User: The target is a bacterial metal-sensitive transcriptional regulator.

Target sequence: MARAATICLPHVYLDPEVEKELQDRLSRIEGHVRGVRRMLTEQATCEDLLLQLAAIRSALTQVQARLLENHIETCVADAVRRGRGRKALDHLKSALAQVMKMQ

Starting minibinder sequence: GIEPYQREADATISDGKRVLGQGRADPESVRILSQIGARFQSLFRRLIAKIDELREAGAPEDVQEALQELLVKVSRAYLRFLREFEELLNQ

In silico complex, binder last:
Amino acid sequence: MARAATICLPHVYLDPEVEKELQDRLSRIEGHVRGVRRMLTEQATCEDLLLQLAAIRSALTQVQARLLENHIETCVADAVRRGRGRKALDHLKSALAQVMKMQ
Amino acid sequence: GIEPYQREADATISDGKRVLGQGRADPESVRILSQIGARFQSLFRRLIAKIDELREAGAPEDVQEALQELLVKVSRAYLRFLREFEELLNQ
Repeated sequence: MARAATICLPHVYLDPEVEKELQDRLSRIEGHVRGVRRMLTEQATCEDLLLQLAAIRSALTQVQARLLENHIETCVADAVRRGRGRKALDHLKSALAQVMKMQ
Repeated sequence: GIEPYQREADATISDGKRVLGQGRADPESVRILSQIGARFQSLFRRLIAKIDELREAGAPEDVQEALQELLVKVSRAYLRFLREFEELLNQ
């Protein structure tokens, strides 16, 4: 089994605008996580903590969805159209299953 | 054939665009959008299974490629649907 060396497997190519969007979303998630850590040292209720964790999980799912959308646009669609998309499709199936599990 | 998958994909995509385009976030609209999301997920699972089935069976390449392109199309539409649904809920 030879691992196909395609432009979409070695590393993720991100348009600078998409990278900035993802970095900004991740930065907000970092702040949100720090907020939950502070709530643990305060007398936050379990219900409040669970709501914040659910919000963080939803935000991570949106990062995943945006990253996967970019990957489809820049790699997977072209590979499939050229008849050389088997590996890219297998990765898409797996990544999409993860997104659907978080919904 | 792949025609039933194409019809379901087109209907699901169209329904998502139509309901999102109404711009409503009331409980009924959210319920309908959640149902459309479930339709996307059911379609994905069936498309993936069918693609694997046809690949194992050695089905004609043009049939396999058409289903693969349909999976790509539906994947793009679902991810856009999820983003727009979130945006609607944040208005």

All structures here are predicted, and each outcome comes from comparing modelled interfaces, not from measurement.

With the starting binder as the reference, what does E69→K do?

Expert: Predicted affinity stays about the same. Binder position 69, on helix 3, only grazes target V80 and R81 as either glutamate or lysine, which may be why reversing its charge matters so little.

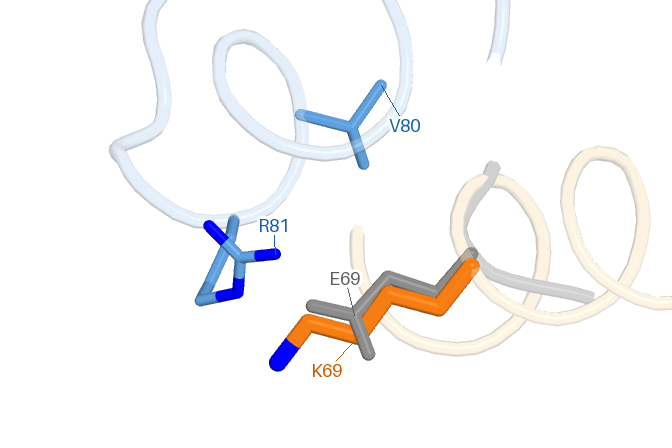
Binder E69→K beside target V80 and R81, with the old side chain gray, the new one orange and target residues blue. The close-ups each come from a single predicted structure, whose polar contacts are dashed; a bond that most other predictions lack is treated as absent in the text.

User: What about L79→M, on the same helix?

Expert: The modelled interaction is essentially unchanged, so L79 stays. The leucine rests against target A65, L68, E69 and L96. Methionine keeps the first three and trades L96 for V99, while binder Y78 loses its contacts with target L96 and M100. One nonpolar side chain seems able to replace another here.

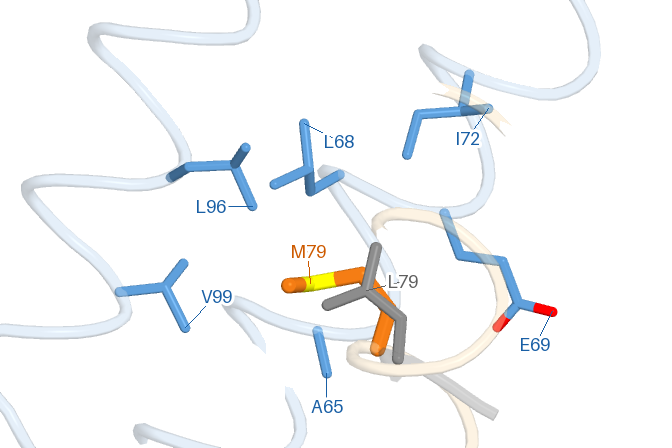
Binder L79→M with target A65, L68, E69, L96 and V99.

User: How does a design with L71→E fare?

Expert: Predicted affinity decreases sharply. Binder L71, on helix 3, only brushes target L89 and K93, and the variant cannot be placed reliably. Such light contacts do not explain the loss, though a charge here might disrupt the binder's own packing.

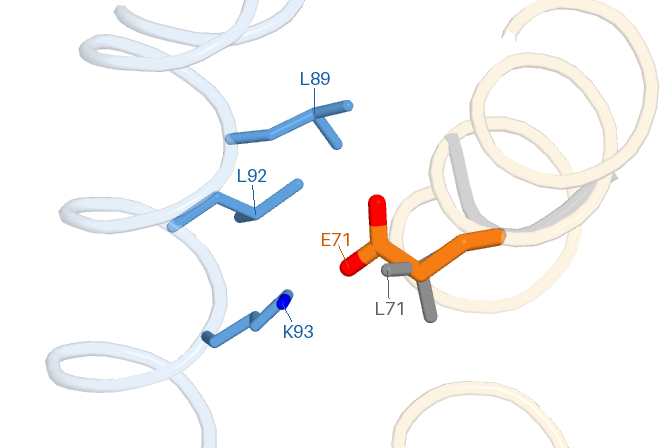
Binder L71→E, overlaid on the reference pose, near target L89, L92 and K93.

User: And F44→Y together with S75→M?

Expert: The modelled interaction gets weaker. In the reference, F44 on helix 2 lies against target L96 and M100, and S75 on helix 3 meets target L92. The variant's binding position is uncertain. A hydroxyl may suit that nonpolar patch poorly, or methionine may crowd it, but the two effects cannot be separated.

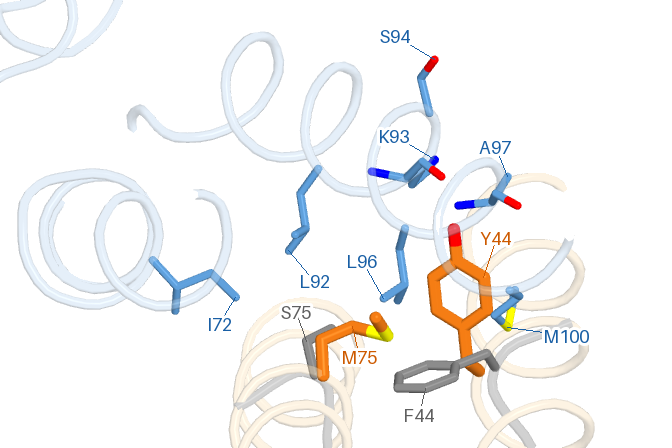
Binder F44→Y and S75→M, laid onto the reference pose, with target L92, L96 and M100.

User: What happens with Q41→F and E69→H?

Expert: Predicted affinity decreases. Binder Q41, on helix 2, touches target M100 in the reference, whereas binder E69 is peripheral. No dependable arrangement emerges for the variant. Since position 69 tolerates lysine, the ring at 41 is the likelier cause, though this pair does not isolate it.

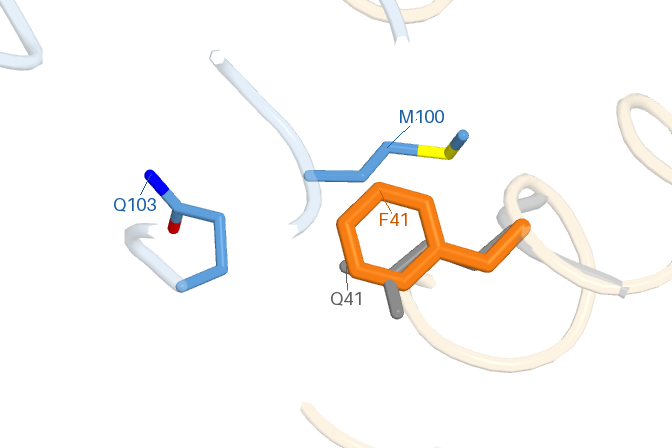
Binder Q41→F, superimposed on the reference pose, beside target M100 and Q103.

User: What does R83→V do?

Expert: It leaves predicted affinity about level. Binder R83, on helix 3, forms a salt bridge with target E69 but also sits near the positive target R66. Valine gives up both and touches target A65, so the lost attraction and the relieved repulsion may roughly cancel.

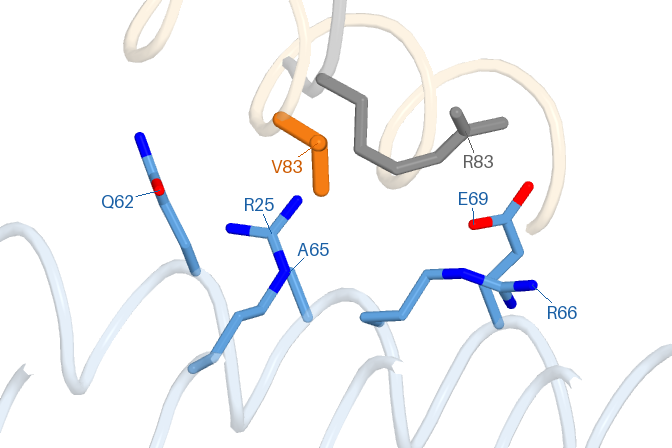
Binder R83→V with target A65, R66 and E69.

User: How about L79→Q?

Expert: The modelled interaction gets much weaker, and the variant has no trustworthy placement. Glutamine is similar in size to leucine and methionine, so polarity is the probable problem: its amide would be buried near target A65, L68 and L96, whose side chains offer no hydrogen bonds.

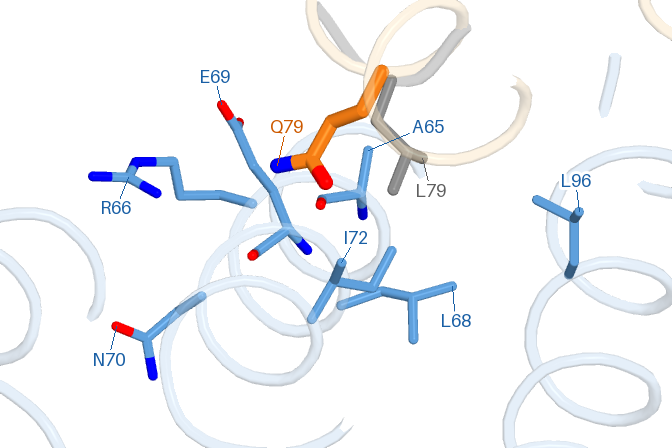
Binder L79→Q, overlaid on the reference pose, among target A65, L68, E69 and L96.

User: What comes of pairing R55→F with S75→A?

Expert: Predicted affinity hardly moves. On helix 2, phenylalanine keeps R55's contact with target R86 while removing a positive charge near target R86 and K93, and binder D52 gains a salt bridge to R86. Alanine at 75 loosens the contact with target L92, only skimming it, I72 and L96. A gain and a loss may offset each other.

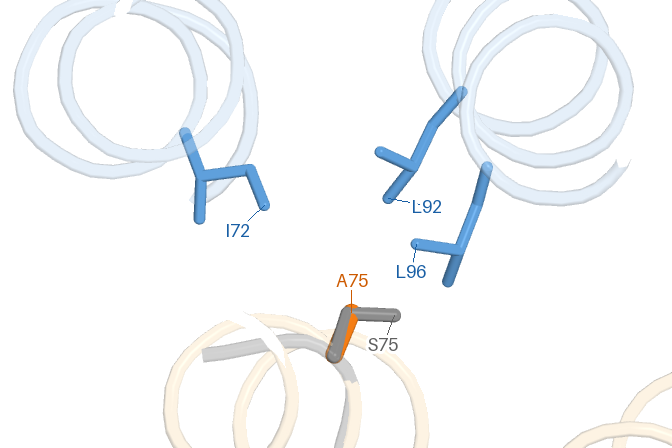
Binder S75→A with target I72, L92 and L96.

User: And L82→P with E86→N?

Expert: This design has a weaker modelled interaction. Late in helix 3, the reference's L82 meets target Q103 and its E86 meets target Q62; the variant's contacts are too uncertain to describe. Proline plausibly distorts the helix, although its effect is not isolated.

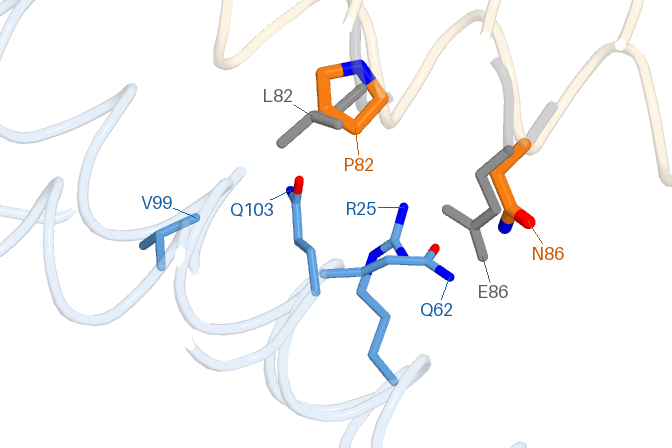
Binder L82→P and E86→N with target R25, Q62, V99 and Q103.

User: What does Q41→Y do alone?

Expert: Predicted affinity decreases, so the starting binder remains the reference. Glutamine lies against target M100, while the tyrosine variant finds no convincing fit. Together with the phenylalanine design, this suggests that an aromatic ring suits position 41 poorly.

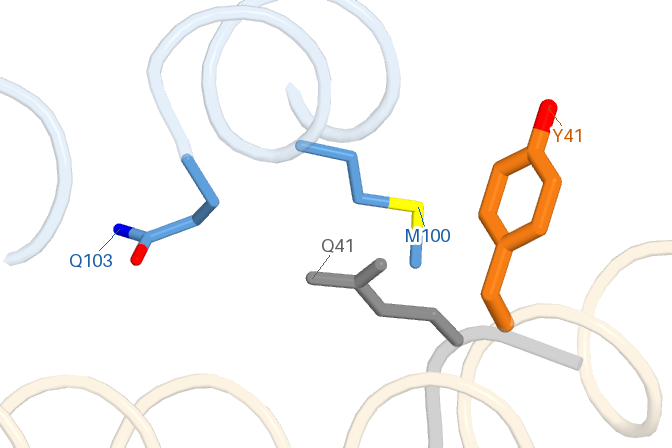
Binder Q41→Y beside target M100 and Q103.

User: What about R76→L, L79→A and E86→H together?

Expert: The modelled interaction gets much stronger, and this design becomes the reference. All three lie on helix 3. Where R76 touches only target I72, leucine nestles against E69, I72 and E73. Alanine at 79 keeps target L68 and E69 but gives up A65 and L96.

Where E86 simply rests on target Q62, histidine contacts S58, T61 and Q62, with a hydrogen bond to S58 and a backbone hydrogen bond with Q62. Binder E87 also reaches target Q62, and binder N90 hydrogen-bonds to the backbone of target A55. Smaller side chains at 76 and 79 may let the helix settle and engage its far end, but no single substitution can take the credit.

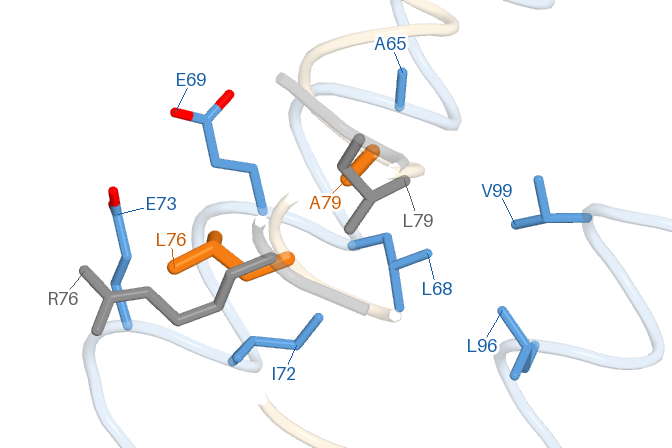
Binder R76→L and L79→A with target L68, E69, I72 and E73.

User: From there, how do D52→W, Q64→D and Y78→M fare?

Expert: There is a large decrease in predicted affinity. Tryptophan at 52, on helix 2, replaces a salt bridge to target K93 with a contact to D90. On helix 3, position 64 goes from no lasting contact to grazing target R86, and methionine at 78 touches target L96 as well as M100. Binder L71 and L82 gain contacts with target L89 and T61, respectively, while binder R83 nears the like-charged target R25. The lost salt bridge could outweigh the added packing, but the cause is unresolved.

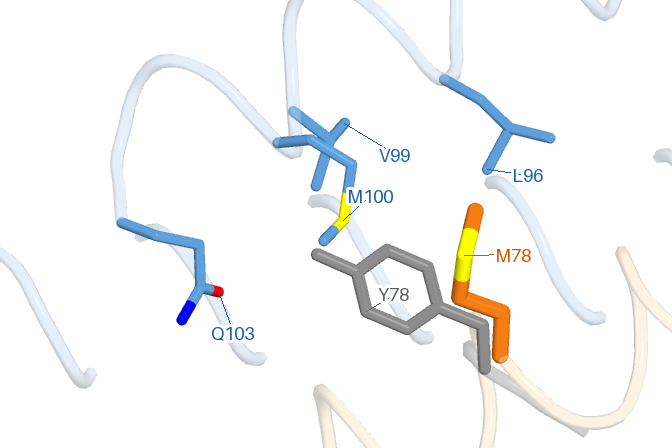
Binder Y78→M with target L96, V99, M100 and Q103.

User: What about Q64→F with R83→K?

Expert: The modelled interaction holds steady. Binder position 64 makes no consistent target contact with either side chain. Lysine at 83 preserves the salt bridge to target E69 and leans on target R66, where like charges may offset the extra packing.

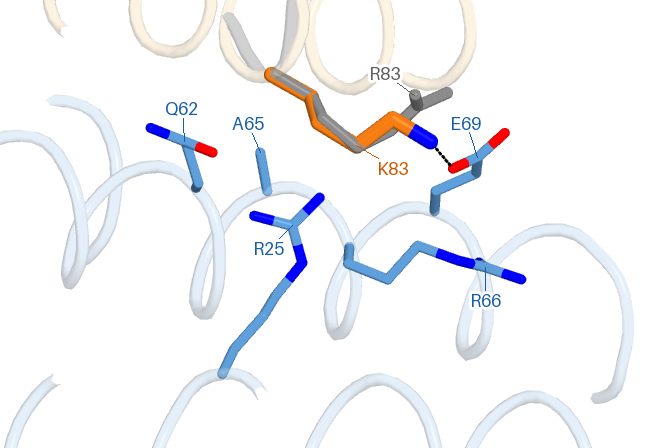
Binder R83→K near target R25, R66 and E69.

User: And R83→W with H86→N?

Expert: Predicted affinity is similar, so neither is kept. Tryptophan exchanges the salt bridge to target E69 for contacts with R25, Q62 and R66 and a backbone hydrogen bond with Q62. Asparagine retains histidine's packing and its hydrogen bond to target S58, but not the backbone bond. Binder E87 and N90 let go of target Q62 and A55. The trades appear to balance.

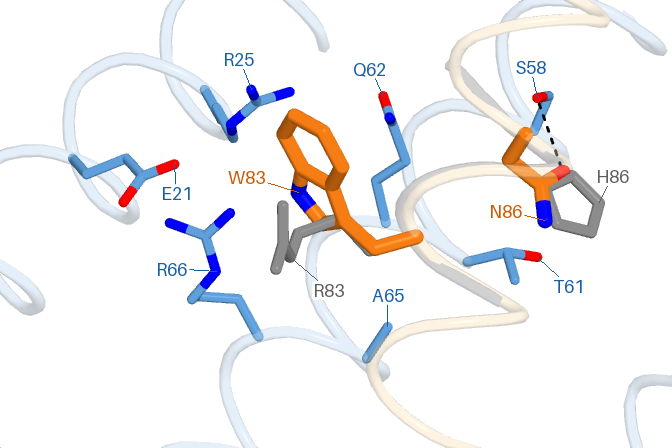
Binder R83→W and H86→N with target R25, S58, T61, Q62 and R66.

User: What happens with V72→Y, S75→M and A79→D?

Expert: The modelled interaction gets far weaker, with no reliable bound arrangement. Along the reference's helix 3, V72 meets target A77 and V80, S75 meets target L92, and A79 meets target L68 and E69. Aspartate would put a negative charge beside that glutamate, and the two larger side chains may crowd the interface. Any of them could contribute.

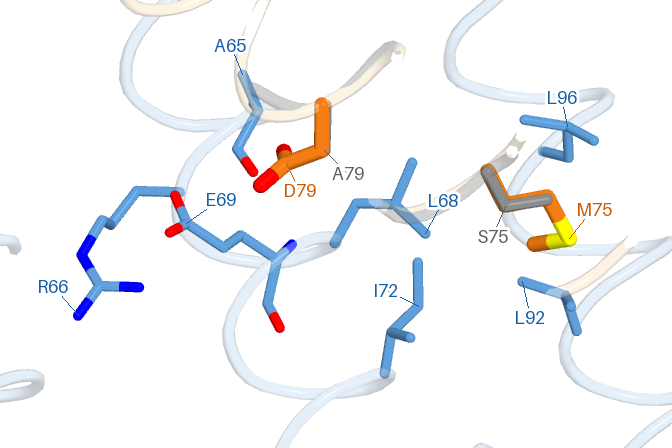
Binder S75→M and A79→D, laid onto the reference pose, with target L68, E69, L92 and L96.

User: What does I51→V do?

Expert: Predicted affinity increases, making this the new reference. Neither side chain at this helix 2 position steadily touches the target, so direct contacts do not explain the gain. Elsewhere, binder L82 picks up target T61 and binder R83 approaches the like-charged target R66, perhaps reflecting a small shift of the helices.

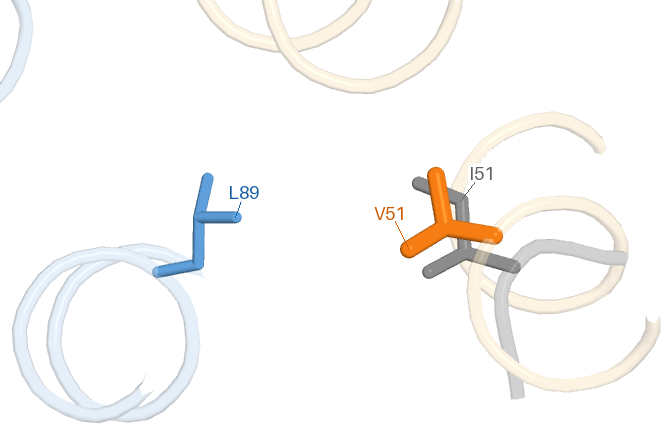
Binder I51→V with target L89.

User: How about L67→F?

Expert: No appreciable change appears in predicted affinity, and L67 stays. This helix 3 position has no persistent target contact as leucine or phenylalanine, and the binder seems to accommodate either.

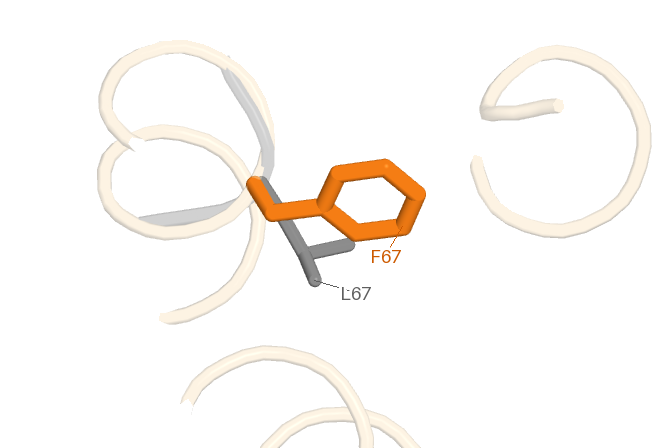
Binder L67→F, with no target residue near enough to draw.

User: And F44→L with E65→F?

Expert: The modelled interaction gets stronger, and both are carried forward. Leucine at 44 keeps the contacts with target L96 and M100, and binder S75 now reaches L96 too. Binder position 65, on helix 3, has no steady target contact before or after. The smaller leucine may permit a closer fit, but its share of the gain is unknown.

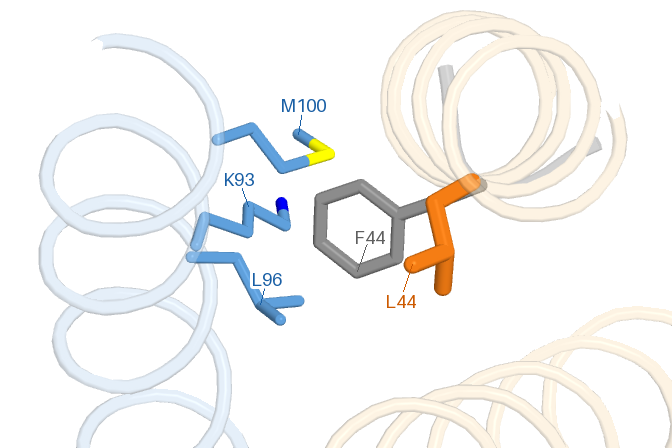
Binder F44→L with target K93, L96 and M100.

User: Which design is best overall?

Expert: The one combining F44→L, I51→V, E65→F, R76→L, L79→A and E86→H. Its predicted affinity is far above the starting binder's, and its interface is modelled with confidence.

Final sequence: GIEPYQREADATISDGKRVLGQGRADPESVRILSQIGARFQSLLRRLIAKVDELREAGAPEDVQFALQELLVKVSLAYARFLREFHELLNQ

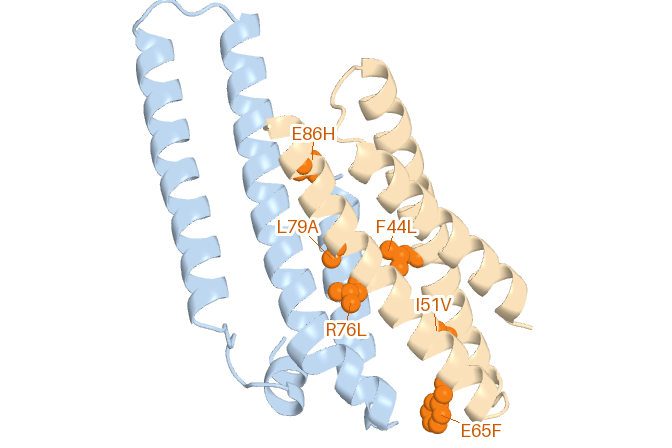
The final complex, with the target pale blue, the binder pale orange and side chains that differ from the start as orange spheres.

User: What does this target want from a binder?

Expert: The predictions favor a compact, mostly nonpolar center: binder L44 against target L96 and M100, V72 against A77 and V80, and L76 and A79 against the stretch from L68 to E73. A small side chain suits binder position 75, and valine is preferred to isoleucine at 51, outside the direct contacts.

Around that center they favor polar partners. Binder H86 and N90 hydrogen-bond to target S58 and A55, respectively, and salt bridges join binder D52 to target K93, R55 to D90, R80 to E69 and E73, and E87 to R25. Binder position 83 accepts varied side chains.

On the binder, the predictions argue against glutamate at 71, glutamine at 79 and tyrosine at 41. With less certainty, because they appear only in combinations, they also disfavor phenylalanine at 41, bulk at 72 or 75, aspartate at 79, proline at 82 and losing the D52 salt bridge.